# Side-chain swaps in a nanobody against a grass PPR-like protein

The target is a pentatricopeptide (PPR) repeat-containing protein-like sequence from the grass family, Poaceae, possibly a single domain. Every structure and change in binding here is predicted, not measured.

Target: MTSNNYDSFVHLIIDFIVKRLEVIMMQKRFSQLGGLQLDKEVRSLINHFSEMSQRPVRDKFSRLSQMSTILNFERVSEILDFWGDNAGHLTWLLTPAEVRRVLGLRIDFRPEAIAALRL

Starting nanobody: QVQLVESGGGLVQAGGSLRLSCAASGSKIIIYDLGWYRQAPGKQRELVAAIISGRRLEYADSVKGRFTISRDNAKNTVYLQMNSLKPGDTAVYYCNLDNFAFPPDLDYWGQGTQVTVSS

Numbering runs sequentially along each chain and follows no antibody scheme. The binder's CDR3 lays Phe100 and Ala101 against the target's helices, while Phe102 and Pro103 reach the target loop spanning His89 to Leu93. In CDR1, Ile30 and Ile31 lean on target Phe82. Salt bridges join binder Asp33 to target Arg43, binder Arg55 to target Glu74, and binder Asp98 and Asp105 to target Arg58.

All swaps are in the binder. Each mutant is built on and compared with the template, the best design so far.

## 1. Arg55Tyr/Phe102Leu

Arg55 in CDR2 touches target Leu36 and pairs with Glu74. Phe102 rests against target Gln66, Leu90, Thr91 and Trp92. Predicted binding verdict: much worsened.

The mutant has no reliable placement. Losing a salt bridge, an aromatic ring or both could be responsible.

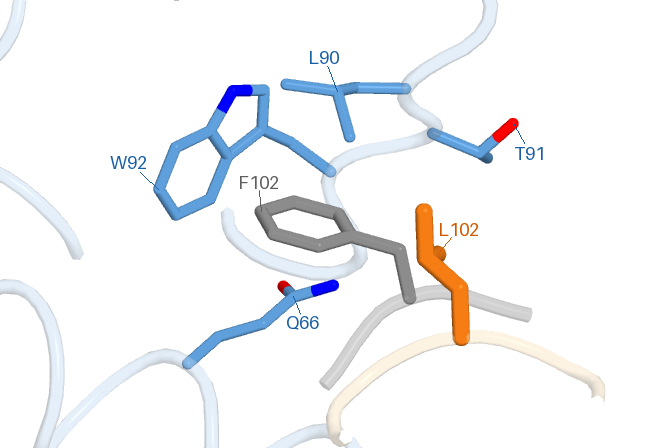
Phe102Leu beside target Gln66, Leu90, Thr91 and Trp92, with the old side chain gray, the new one orange and the target's residues blue. Throughout, dashed lines are the polar contacts of just the one model drawn; some don't hold up in repeat predictions, and the text doesn't count them.

## 2. Ser27His/Asp33Tyr

In CDR1, Ser27 only grazes target His89, while Asp33 pairs with target Arg43. The annotation reads: probably a far worse binder.

No trustworthy pose emerges. Tyrosine cannot replace aspartate's charge, a plausible cause, though the histidine may contribute.

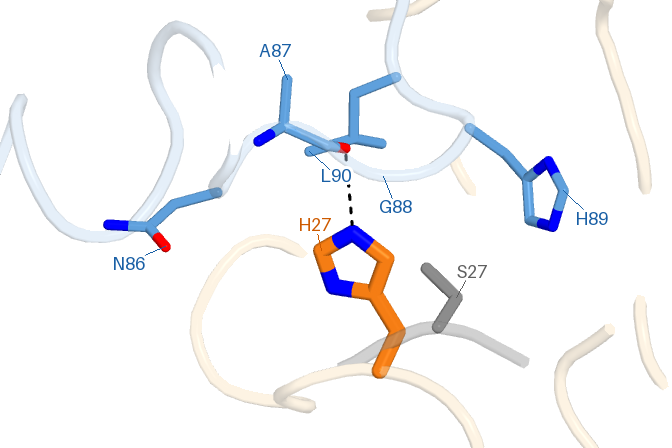
Ser27His near the target stretch from Asn86 to Leu90.

## 3. Asp33Asn/Phe102Tyr

Asp33 offsets the charge of target Arg43, and Phe102 lies against target Leu90 and Trp92. This variant is predicted to engage the target far less strongly than the template.

Its position is uncertain. Both swaps roughly preserve shape, which suggests that the missing charge or the added hydroxyl matters.

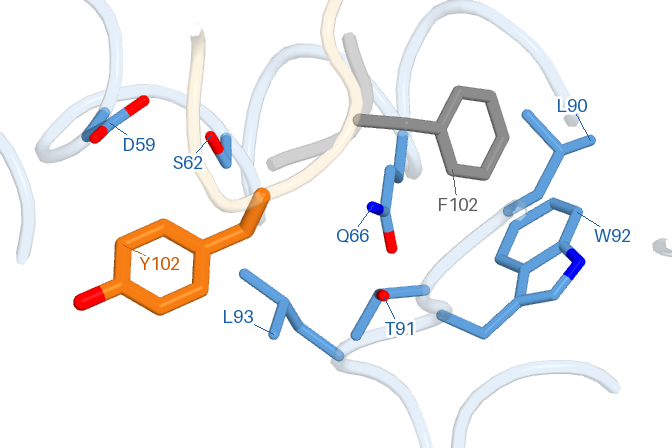
Phe102Tyr, with the variant laid onto the earlier design's pose, near target Gln66, Leu90 and Trp92.

## 4. Ile52Gln/Asp105Phe

Ile52 in CDR2 touches target Arg43. Asp105 in CDR3 pairs with target Arg58 but sits near the like-charged Asp59. Modelled binding improves, and this mutant becomes the template.

Gln52 still touches Arg43, and Phe105 lies across Arg58 and Asp59. Trading repulsion for a broad ring contact may outweigh the lost salt bridge, though neither swap is tested alone. Binder Arg56 also picks up target Asp39 and Lys40.

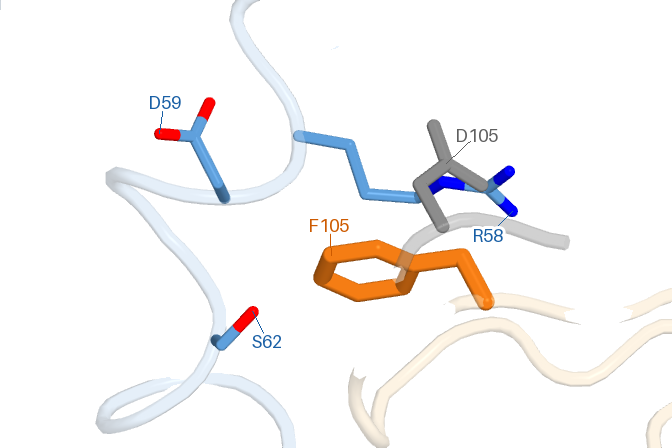
Asp105Phe beside target Arg58, Asp59 and Ser62.

## 5. Ala101Tyr/Pro103Thr

Ala101 touches target Ser65, and its backbone hydrogen-bonds to Gln66. Pro103 bonds to target Thr91 through its backbone and rests on Thr91 and Leu93. This is probably a worse binder.

Tyr101 adds hydrogen bonds to target Asp39 and Arg43, but binder Ser53 loses its own to Arg43. Thr103 retains only the backbone-to-backbone bond. The new polar contacts may not repay the loss of proline's fit and rigidity.

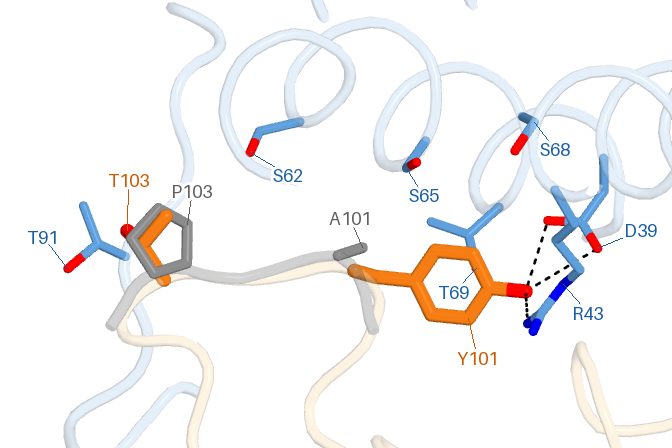
Ala101Tyr/Pro103Thr with target Asp39, Arg43, Ser65 and Thr91.

## 6. Asn99Phe/Phe100Leu

In CDR3, Asn99 skims target Arg58 and Leu90, while Phe100 nestles among target Arg43, Ile46 and Arg58. The variant is expected to hold the target less strongly than the template.

Phe99 reaches target His89 and Leu90, but Leu100 misses Ile46, and binder Pro103 loses its backbone pairing with target Thr91. The smaller residue at 100 or a shifted CDR3 could explain the decline.

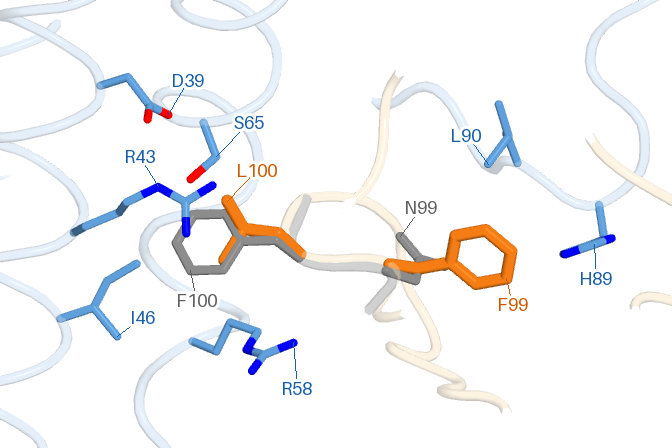
Asn99Phe/Phe100Leu among target Arg43, Ile46, Arg58, His89 and Leu90.

## 7. Phe100Ser/Pro103Lys

Phe100 covers target Arg43, Ile46 and Arg58, and Pro103 meets target Thr91 and Leu93. Computed binding verdict: sharply worsened.

Ser100 hydrogen-bonds to Arg58 but leaves Arg43 and Ile46. Lys103 forms a salt bridge with target Asp59, giving up Leu93 and the backbone pairing with Thr91. Polar links seem a poor exchange for close packing here.

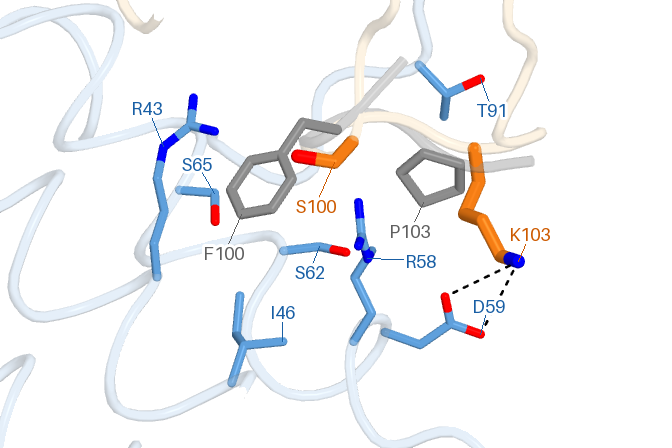
Phe100Ser/Pro103Lys with target Arg43, Ile46, Arg58, Asp59 and Thr91.

## 8. Ser53Arg/Phe102Leu

Ser53 in CDR2 hydrogen-bonds to target Asp39 and Arg43. Phe102 contacts target Gln66, Leu90 and Trp92. Annotation: probably a much worse binder.

Arg53 pairs with Asp39 but brings positive charge close to Arg43. Leu102 keeps the ring's neighbours, while binder Pro103 loses a hydrogen bond to target Thr91. Repulsion and a less snug fit at 102 are both candidate causes.

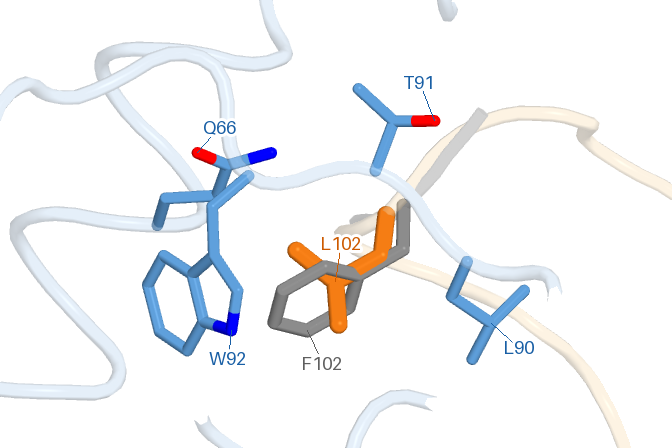
Phe102Leu against target Gln66, Leu90, Thr91 and Trp92.

## 9. Phe102Trp

Phe102, lying among target Gln66, Leu90 and Trp92, changes alone. The variant is predicted to engage about as strongly as the template, which stays in place.

Trp102 keeps those contacts and extends to target Thr69, Phe82 and Thr91. The site appears to have room for a larger aromatic ring, but the contacts do not explain why it gains nothing.

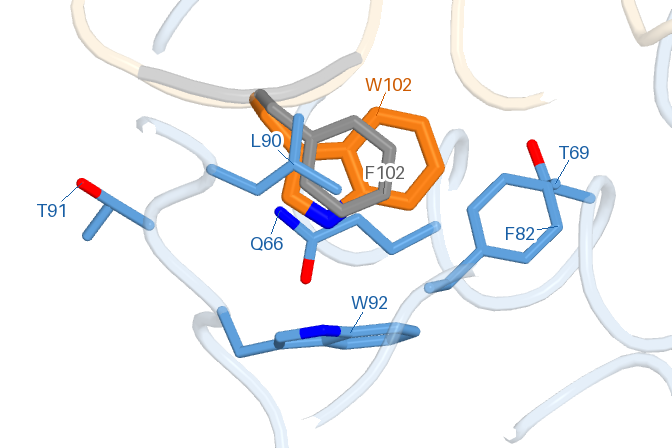
Phe102Trp among target Gln66, Thr69, Phe82, Leu90 and Trp92.

## 10. Phe102Gln/Phe105Tyr

Phe102 adjoins target Gln66, Leu90 and Trp92, and Phe105 covers target Arg58 and Asp59. Predicted binding worsens greatly.

Tyr105 keeps its neighbours and adds a hydrogen bond to target Ser62. Gln102 loses Trp92, and binder Ala101 and Pro103 each lose a backbone hydrogen bond. A polar side chain in a largely hydrophobic site is the likelier cause, although it is not isolated.

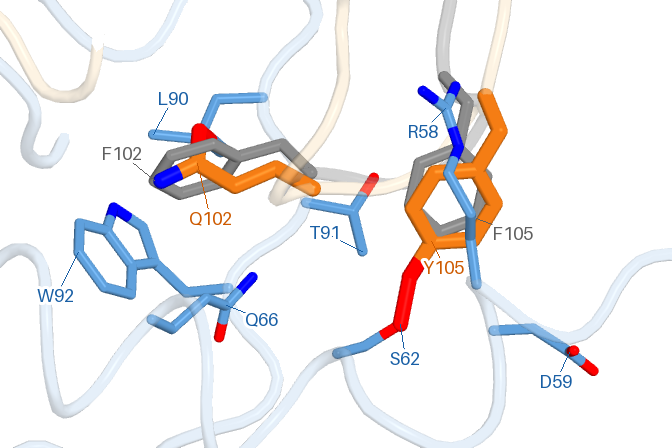
Phe102Gln/Phe105Tyr with target Arg58, Asp59, Ser62, Leu90 and Trp92.

## 11. Asp33Tyr/Pro103Leu

Asp33 bridges to target Arg43, while Pro103 sits along target Thr91 and Leu93. The result is probably a far poorer binder.

The complex cannot be modelled with confidence. The same happens in mutants 2 and 3, which also remove Asp33, pointing to its charge. Losing proline may add to the cost.

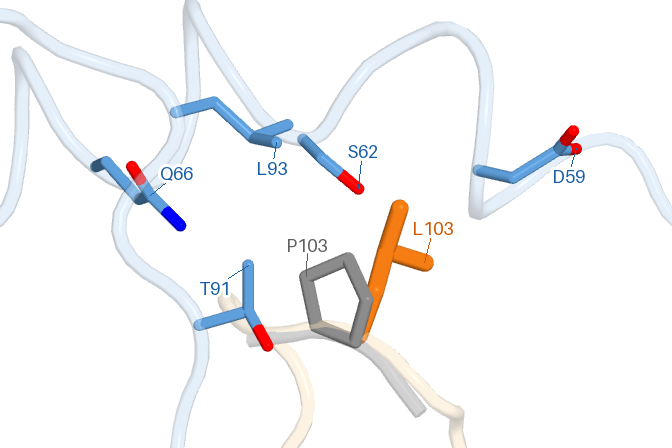
Pro103Leu near target Asp59, Thr91 and Leu93.

## 12. Ala101Asn/Phe105Asn

Ala101 sits against target Ser65, and Phe105 spans target Arg58 and Asp59. In the model, this variant engages less strongly than the template.

Asn101 adds a hydrogen bond to target Thr69, while Asn105 touches only Arg58. Reduced coverage at 105, or the cost of stripping water from an amide at 101, may be responsible.

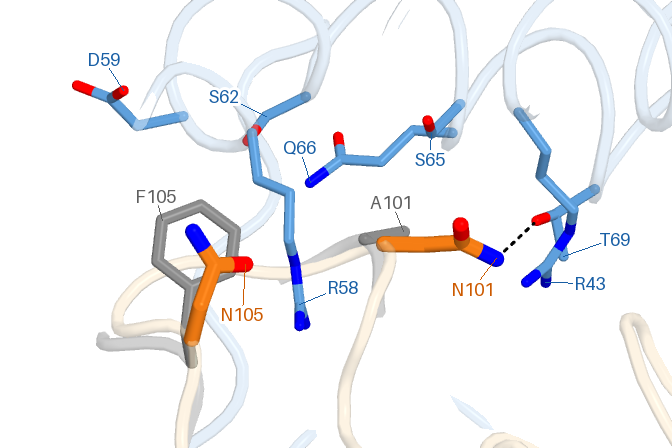
Ala101Asn/Phe105Asn beside target Arg58, Asp59, Ser65 and Thr69.

## 13. Arg56Thr

Arg56 in CDR2 pairs with target Asp39, but also lies against Lys40 and near Arg43. Predicted binding verdict: improved. Thr56 joins the template.

The threonine makes no lasting target contact. Removing a positive charge from beside the target's lysine and arginine plausibly outweighs the lost salt bridge. Elsewhere, binder Lys28 settles against target Asp81 and Phe82.

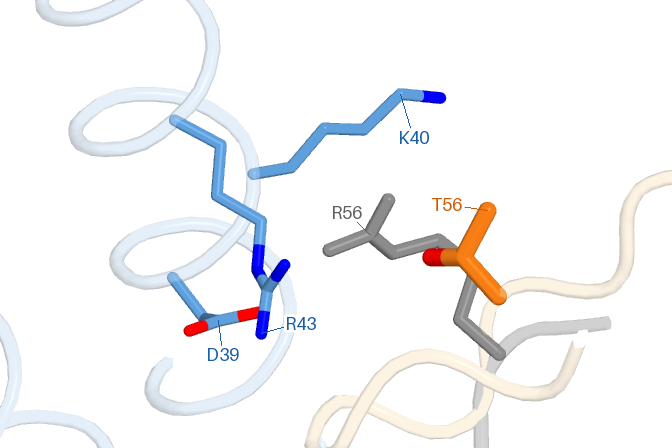
Arg56Thr near target Asp39, Lys40 and Arg43.

## 14. Asp98Lys/Ala101Glu

Asp98 in CDR3 pairs with target Arg58, and Ala101 fits against target Ser65 and Gln66. Annotation: likely a far worse binder.

Lys98 finds no stable partner. Glu101 bridges to target Arg43 but approaches the acidic Asp39. Charge reversal at 98 probably hurts, and a bulkier, charged residue at 101 may compound it.

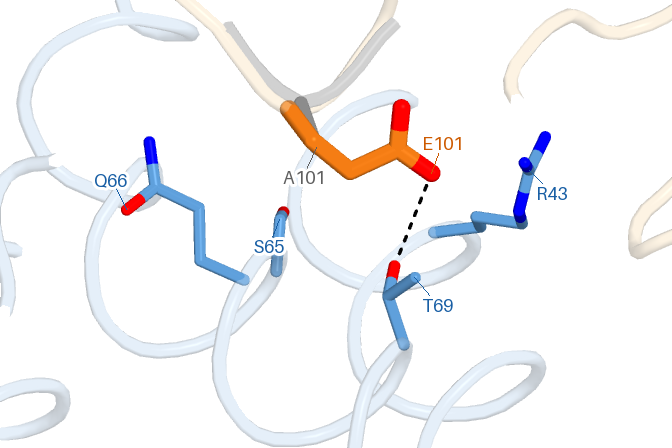
Ala101Glu with target Arg43, Ser65, Gln66 and Thr69.

## 15. Lys28Leu/Ser53Tyr

Lys28 in CDR1 pairs with target Asp81 and touches Phe82. Ser53 hydrogen-bonds to target Arg43. The variant is computed to bind less strongly than the template.

Leu28 loses its hold on the target. Tyr53 hydrogen-bonds to the backbone of target Ser68 and Thr69 but gives up Arg43. The new contacts apparently fail to offset the lost polar links.

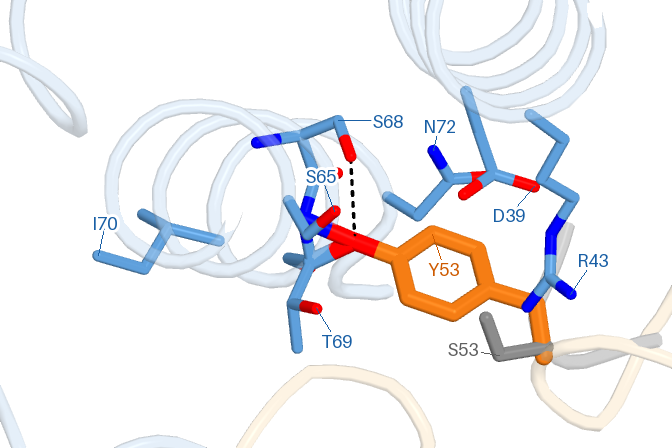
Ser53Tyr among target Asp39, Arg43, Ser68, Thr69 and Asn72.

## 16. Ile31Phe/Arg55Lys

Ile31 touches target Thr69, Phe82 and Leu90. Arg55 now only brushes target Leu36. Modelled binding improves, and both swaps enter the template.

Phe31 spreads over target Phe82, Asn86, Ala87 and Leu90. Lys55 pairs with target Glu74 and hydrogen-bonds to the backbone of Asn72, while binder Lys28 moves to Asn86. Fuller hydrophobic coverage and a better-placed charge may both help, but their shares cannot be separated.

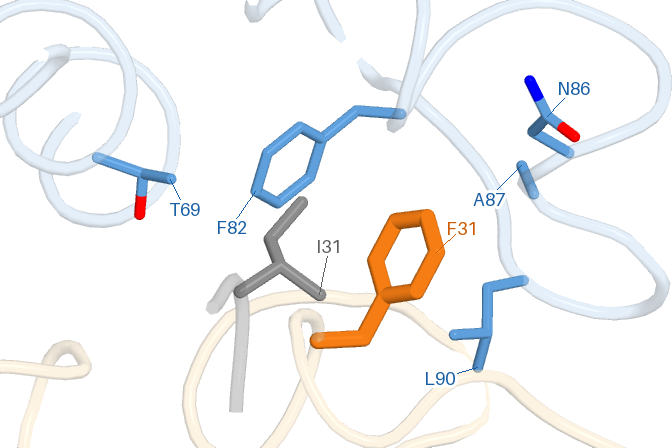
Ile31Phe against target Phe82, Asn86, Ala87 and Leu90.

## 17. Lys28Arg/Phe31Tyr

Lys28 hydrogen-bonds to target Asn86, and Phe31 covers the patch around target Phe82 and Leu90. This is probably a worse binder.

Arg28 bonds to the backbone of target Asp81, and Tyr31 to that of Asn86. Binder Lys55 trades its bonds with target Asn72 and Glu74 for a salt bridge to Glu78. That rearrangement may be costly, but the contacts give no clear explanation.

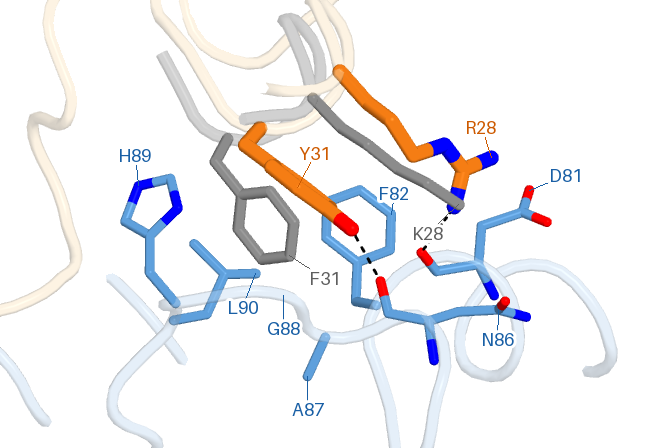
Lys28Arg/Phe31Tyr with target Asp81, Phe82, Asn86 and Leu90.

## The resulting design

The best design is mutant 16, which carries Ile31Phe/Ile52Gln/Arg55Lys/Arg56Thr/Asp105Phe. It is predicted to bind far better than the start, with a confidently modelled interface.

Final nanobody: QVQLVESGGGLVQAGGSLRLSCAASGSKIIFYDLGWYRQAPGKQRELVAAIQSGKTLEYADSVKGRFTISRDNAKNTVYLQMNSLKPGDTAVYYCNLDNFAFPPFLDYWGQGTQVTVSS

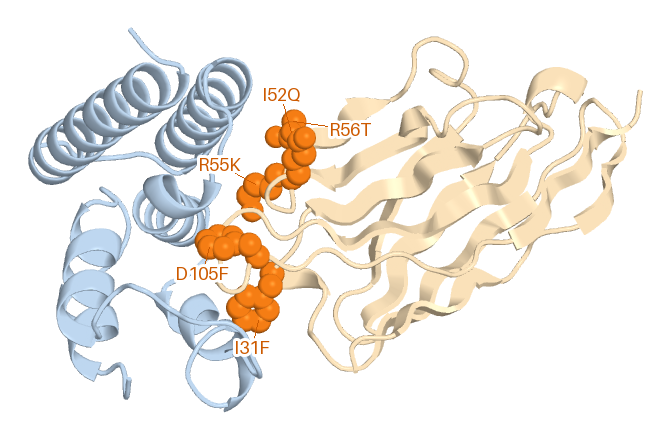
The whole final complex, with the target pale blue, the binder pale orange and side chains that differ from the start as orange spheres.

## What this target wants

The predictions favor a CDR3 built around rings: phenylalanine at 100 beside target Arg43, phenylalanine or tryptophan at 102 against target Leu90 and Trp92, proline at 103 along target Thr91, and phenylalanine at 105 over target Arg58 and Asp59. Around it, they favor aspartates at binder positions 33 and 98, facing target Arg43 and Arg58, phenylalanine at 31 on target Phe82, and lysine at 55 toward target Glu74. Most swaps come in pairs, so these individual preferences are largely inferred.

The predictions argue against removing those aspartates, putting smaller or polar side chains at 100 and 102, enlarging binder Ser53 or Ala101, and placing positive charge near target Lys40 and Arg43. An added hydrogen bond or salt bridge does not by itself improve predicted binding, especially when it displaces close packing or brings like charges together.